Client: What chemical problem does this site on bacterial ribosome-binding factor A pose?

Consultant: It mixes charged and oily groups. A binder must cover exposed phenylalanine and proline while accommodating nearby arginines and lysine.

Client: The target sequence is MSQGSRRERVADLLRSELSELLTRTVKDPGLGFVTLTRVDLTADLQHARVYYTCIGDQQACQNSAKALERAAPFLRRQIGKRLHLKRIPELRFNFDESIGHHERIQELLDGLGLSAQANQATLNDDDAE

My starting minibinder is QSLADRVADVVRKKLRKLKKEGKLKEAKVKDVDVDIEPNGDINIEVHMNEEDLKKYAKEILEEVKKEIKGVKIKNLVGVDKNGNAYFYEFPNQ

The two are predicted to dock like this:
């Protein structure tokens, strides 16, 4: 209860704070639509594996992976400023393969035309910019 | 004095010069953070807007390389007054 419960609370706090930083603070055009799903902390709290999903083709997800890796030192420093932890873990971002099967099912449904109207709505003329 | 502190001092000095020359609009020239990864890659965080970062990132990086030999600078991050972080990667080092 004591150590495992604290580790789970810290992991959830990291996920929440990192999600906010990625949404509101990181301005990197390579960063696409990513969602942080969970954080695994090592027992000594020195390393955190931050799992994520992304929406898009293979290139978009690769670009997001690079953007996350590039931001990791900055994100760790920001977490250190926001949290009162004795040790701030190093961050490593990993694609969440356990969730990817759900995304494939969802993409198959989308490919059958169930989200064709949403695609047209998102196609409003970005070339005007 | 650690390598991180030396890099930060060089960056601060360069930012103060740019600010005295009227080239930086919203910079907090004292607020420089430096992180050195285990492989020696150096990441620098400065506080300036995106426009100034784009204009002066190369000058800042070259000043560090001029003053401190053997450094490999991976990223320069600029944080503006609204808290937005913009990333400049220095290629081909």
């Amino acid at each position: 209860m004591s150590q495992g419960s604290r580790r789970e609370r810290v992991a959830d706090l990291l996920r929440s704070e990192l999600s906010e930083l990625l949404t509101r603070t990181v301005k990197d055009p390579g960063l696409g639509f990513v969602t942080l799903t969970r954080v695994d902390l090592t027992a000594d709290l020195q390393h955190a594996r931050v799992y994520y999903t992304c929406i898009g083709d293979q290139q978009a997800c690769q670009n997001s992976a690079k953007a996350l890796e590039r931001a990791a030192p900055f994100l760790r420093r920001q977490i250190g400023k926001r949290l009162h932890l004795k040790r701030i873990p190093e961050l490593r971002f990993n694609f969440d393969e356990s969730i990817g099967h759900h995304e494939r099912i969802q993409e198959l449904l989308d490919g059958l035309g169930l989200s064709a109207q949403a695609n047209q709505a998102t196609l409003n003329d970005d070339d005007a910019e | 004095q650690s390598l991180a502190d030396r890099v930060a001092d060089v960056v601060r000095k360069k930012l103060r010069k740019l600010k005295k020359e009227g080239k930086l609009k919203e910079a907090k020239v004292k607020d420089v953070d430096v992180d050195i990864e285990p492989n020696g890659d150096i990441n620098i965080e400065v506080h300036m807007n995106e426009e100034d970062l784009k204009k002066y990132a190369k000058e800042i990086l070259e000043e560090v390389k001029k003053e401190i030999k053997g450094v490999k600078i991976k990223n320069l991050v600029g944080v503006d007054k609204n808290g937005n972080a913009y990333f400049y990667e220095f290629p081909n080092q």

Consultant: The site includes the target's helical T25, R70, P73, F74 and R77, and loop residues V26 and K27. Every structure and outcome here is computed; no binder has been made or tested.

Client: Does mutating the binder with N75→S/Y86→D strengthen, weaken or preserve binding?

Consultant: Weakens it greatly, by this estimate. Binder N75, in strand 3, rests against target R70, and Y86, in strand 4, against target K27. The shorter replacements give up that packing, and aspartate's charge apparently cannot compensate.

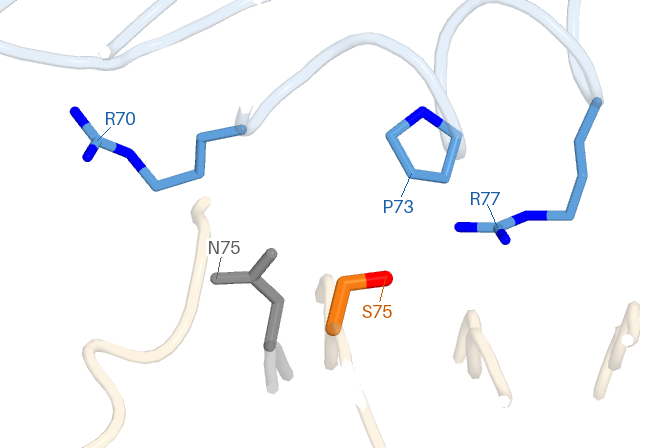
N75→S near target R70, P73 and R77, with the old side chain gray, the new one orange and target residues blue. Only one of the repeated predictions is pictured each time, with dashes for its possible hydrogen bonds; the description keeps to bonds found in a majority of the models.

Client: Is V79→I/A85→V a gain or a loss?

Consultant: Seemingly a heavy loss, with no reliable pose. Both original residues touch target F74, and A85, in strand 4, also forms backbone hydrogen bonds with target T25 and K27. Extra bulk may prevent that close approach.

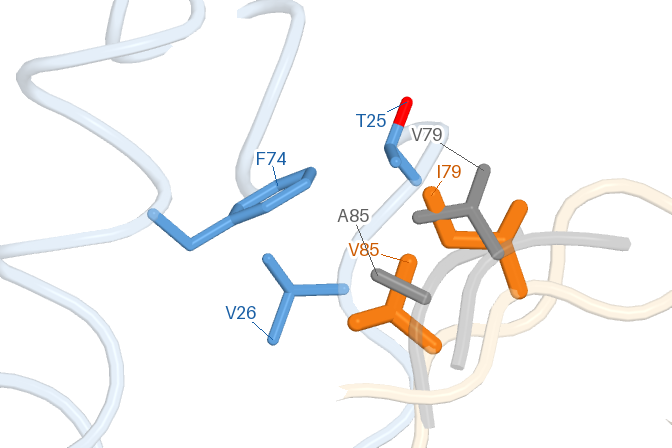
A85→V and V79→I beside target T25, V26 and F74.

Client: Is the binder improved by E37→V/E45→R?

Consultant: It appears not; predicted binding worsens sharply, and the pose is uncertain. Binder E37 only grazes target P73, but E45, in strand 2, lies against target F74 and forms a salt bridge with R77. Arginine plausibly turns that attraction into repulsion.

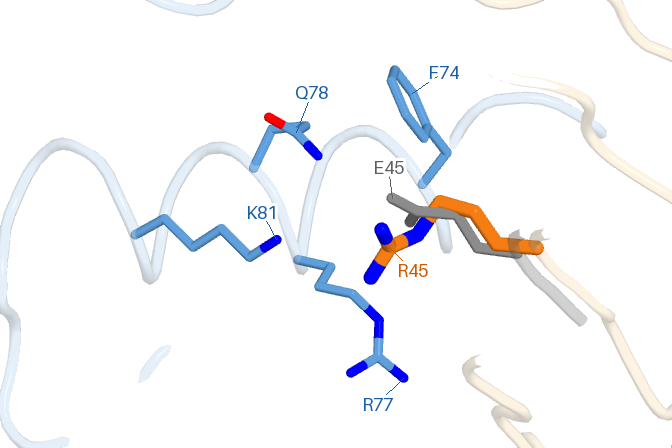
E45→R with target F74, R77, Q78 and K81.

Client: Is D31→E/L61→M an improvement or a regression?

Consultant: A predicted improvement, so this becomes the working design. Binder position 31, in a loop, and 61, in helix 2, make no steady target contact before or after, so contacts leave the gain unexplained.

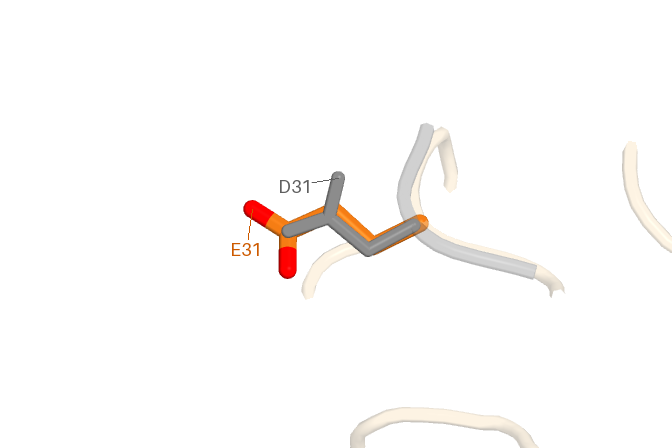
D31→E, with no target residue close enough to draw.

Client: Does N43→L/N75→A bind more tightly than the working design?

Consultant: No; modelled binding is much weaker. In strand 2, binder L43 keeps the contact with target P73 and adds F74. However, N75 in the working design hydrogen-bonds to the backbone of target R70, which alanine's side chain cannot do. Binder F87 also loses touch with target V26.

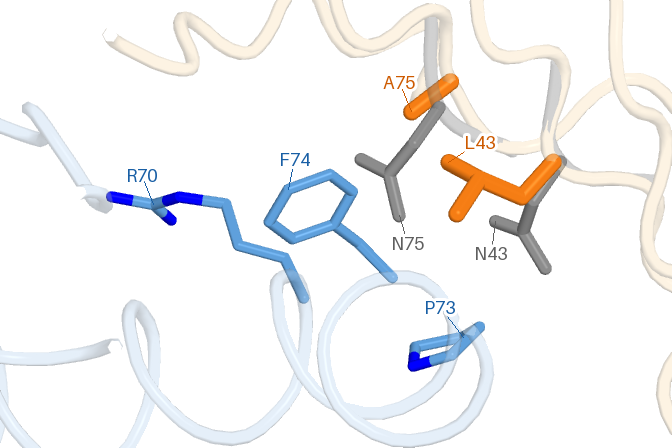
N43→L and N75→A near target R70, P73 and F74.

Client: Would N75→S/Y86→H help or hurt?

Consultant: Hurt, in the prediction. Binder H86 still lies against target K27, as tyrosine does, but S75 loses its hold on target R70. Serine can hydrogen-bond, yet is probably too short here.

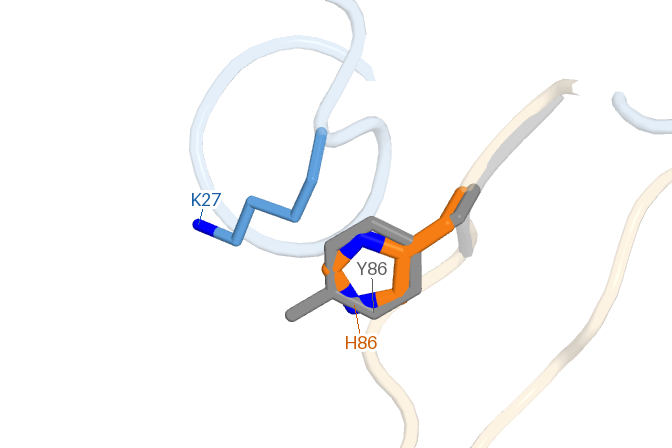
Y86→H beside target K27.

Client: What is your estimate for N43→L/N75→Q?

Consultant: It roughly preserves predicted binding, and the working design stays. Binder L43 touches target P73 and Q75 keeps the backbone bond to target R70, though binder E89 loses its salt bridge with that arginine. This candidate differs from the much weaker N43→L/N75→A only at 75, suggesting that the amide matters.

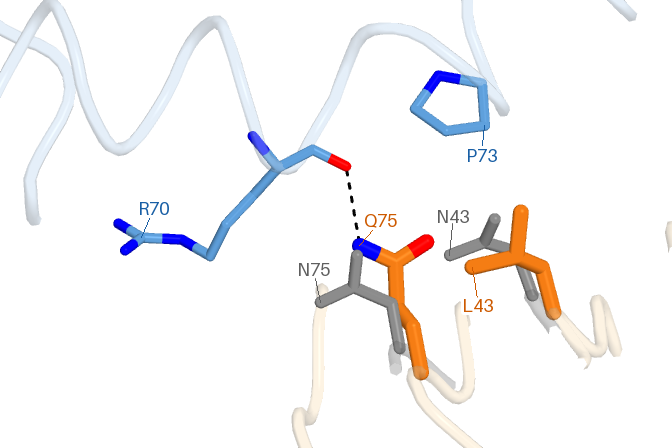
N43→L and N75→Q beside target R70 and P73.

Client: Is V34→S/A85→N a gain or a loss?

Consultant: Seemingly a large loss, without a dependable pose. Binder V34, in strand 1, only brushes target R77, while A85 sits close against target T25 and F74. Asparagine may crowd that spot, though serine could also destabilize its own strand.

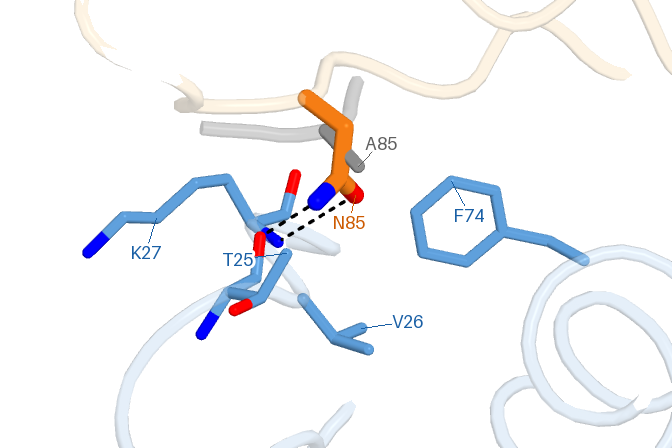
A85→N among target T25, V26, K27 and F74.

Client: Does E45→N/G83→T improve the binder?

Consultant: It appears not; computed binding worsens. Binder position 83 skims target T25 either way. Shorter, neutral N45 hardly reaches target F74 or R77 and loses the salt bridge. Binder D33 and D35 pair with that arginine instead, apparently without making up the difference.

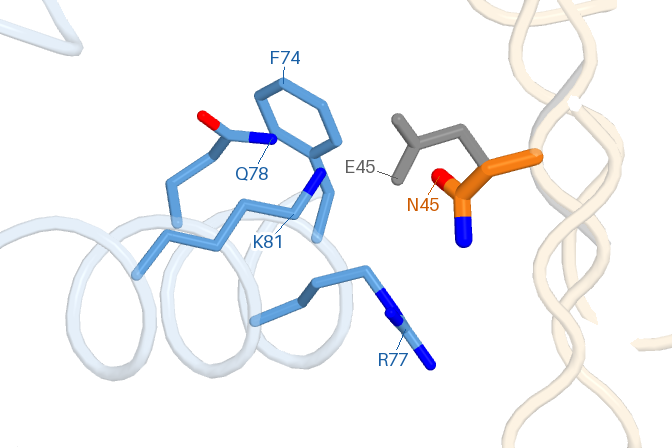
E45→N near target F74, R77, Q78 and K81.

Client: Is E45→I/N84→R an improvement or a regression?

Consultant: A predicted regression. Binder I45 keeps the contact with target F74 but cannot pair with R77. In strand 4, R84 touches target K27 as asparagine does, but brings like charges together. Either change could be costly.

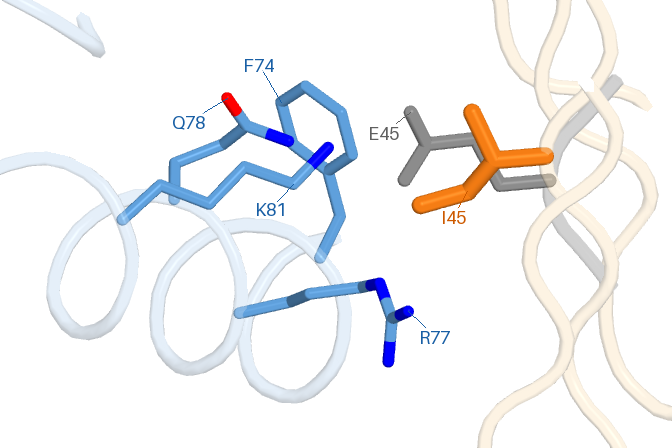
E45→I near target F74, R77, Q78 and K81.

Client: Does N43→V/N75→Y bind more tightly?

Consultant: No; expected binding is far weaker. Binder V43 still meets target P73. Y75 trades target R70 for packing on P73 and a hydrogen bond to the F74 backbone, while binder E89 loses its salt bridge to R70. A hydrogen bond elsewhere seems a poor substitute.

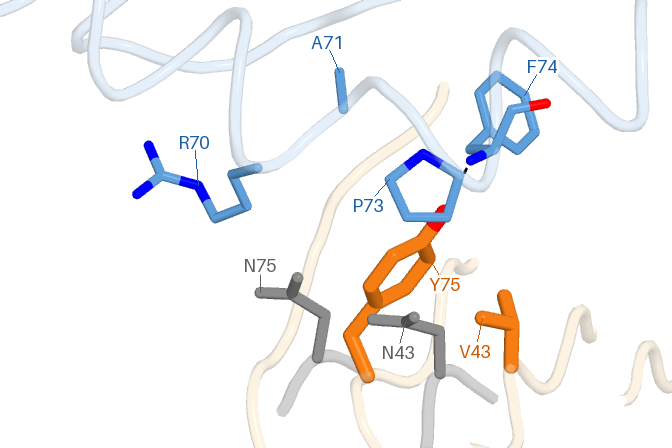
N75→Y and N43→V with target R70, A71, P73 and F74.

Client: Would A27→V/N75→Q help or hurt?

Consultant: Help, as modelled, and both enter the working design. Binder loop position 27 has no steady target contact with either residue, and Q75 retains the backbone bond to target R70. No new contact explains the gain, and neither mutation can take sole credit.

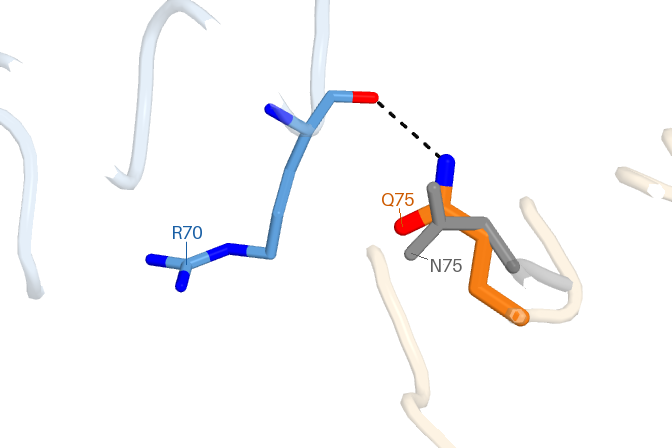
N75→Q beside target R70.

Client: Does F87→M/E89→Q strengthen, weaken or preserve binding?

Consultant: Weakens it, by this estimate. In strand 4, binder M87 touches target V26, A71 and F74 as phenylalanine does, though a flexible chain may fill the space less well. Neutral Q89 stays against target R70 but forfeits the salt bridge.

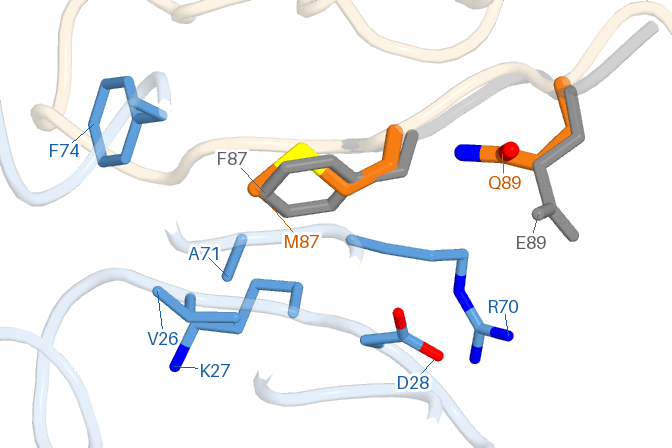
F87→M and E89→Q with target V26, K27, D28, R70, A71 and F74.

Client: Is E45→K/A85→L a gain or a loss?

Consultant: Seemingly a severe loss, with no trustworthy pose. Lysine would put positive charge where binder E45 pairs with target R77, and leucine would add bulk where binder A85 meets the target backbone. Either might disrupt docking.

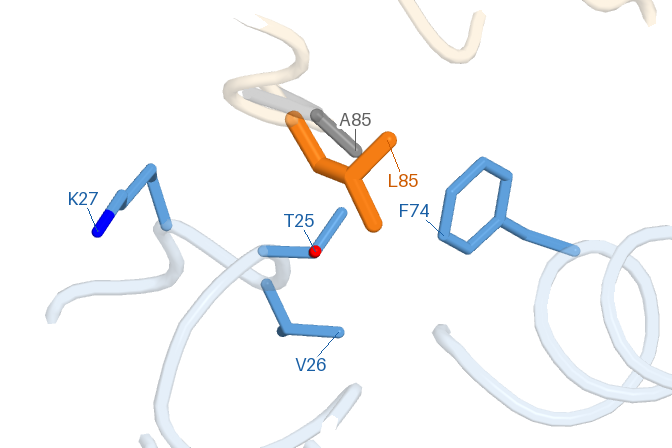
A85→L, laid onto the earlier design's pose, with target T25, V26, K27 and F74.

Client: Is the binder improved by K74→E/F87→A?

Consultant: It appears not; predicted binding falls steeply, and the placement is unclear. Binder K74, in a loop, just reaches target E69, which glutamate could repel. Alanine also removes the binder ring nestled against target V26, A71 and F74, probably leaving a hydrophobic gap.

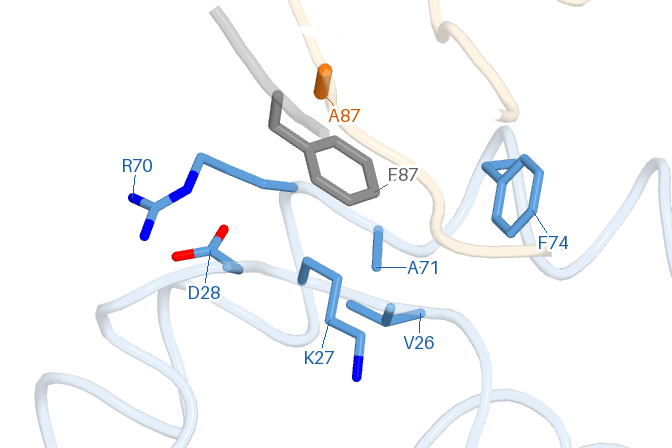
F87→A with target V26, K27, D28, R70, A71 and F74.

Client: Is E26→Y/V77→M an improvement or a regression?

Consultant: A predicted improvement, and the working design takes both. Binder loop position 26 makes no steady target contact either way. In strand 3, binder V77 touches target F74, whereas longer M77 covers P73 too. Binder K74 gains a salt bridge with target E69, while E45 leaves F74. Broader nonpolar coverage may explain the gain, though methionine's effect is not isolated.

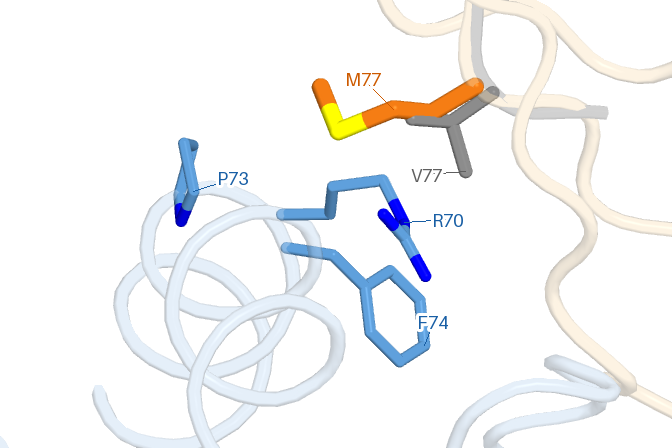
V77→M beside target R70, P73 and F74.

Client: Does K74→M/A85→D bind more tightly?

Consultant: No; computed binding is far weaker, and no convincing pose emerges. Methionine cannot keep binder K74's salt bridge with target E69, and aspartate would press a charge against target F74 where binder A85 fits.

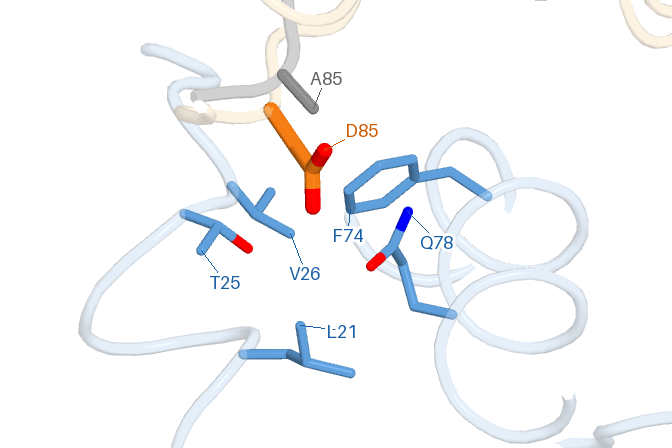
A85→D, laid onto the earlier design's pose, with target L21, T25, V26, F74 and Q78.

Client: Which design comes out best?

Consultant: The one carrying E26→Y/A27→V/D31→E/L61→M/N75→Q/V77→M. It is predicted to bind far better than the start, with a confidently modelled interface.

Its sequence is QSLADRVADVVRKKLRKLKKEGKLKYVKVKEVDVDIEPNGDINIEVHMNEEDLKKYAKEIMEEVKKEIKGVKIKQLMGVDKNGNAYFYEFPNQ

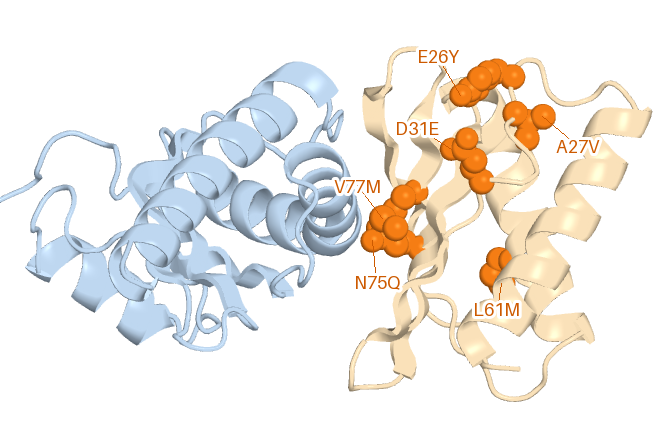
The final complex, with the target pale blue, the binder pale orange and side chains that differ from the start as orange spheres.

Client: What does this target want from a binder?

Consultant: The predictions favor a nonpolar center over target P73 and F74, supplied by binder M77, V79 and the ring of F87, which also reaches target V26 and A71. They favor small alanine at binder 85, whose backbone bonds to target T25 and K27, with N84 and Y86 resting against that lysine. At binder 75, they favor an amide that reaches the backbone of target R70.

Around the center, they favor complementary charges: binder D33 and E45 for target R77, binder E89 for target R70, and binder K74 for target E69. They argue against enlarging binder 85, shrinking 87, losing the amide at 75, removing the acid at 45 or adding positive charge beside the target's basic residues. Because the mutations come in pairs, these preferences for individual positions remain inferences.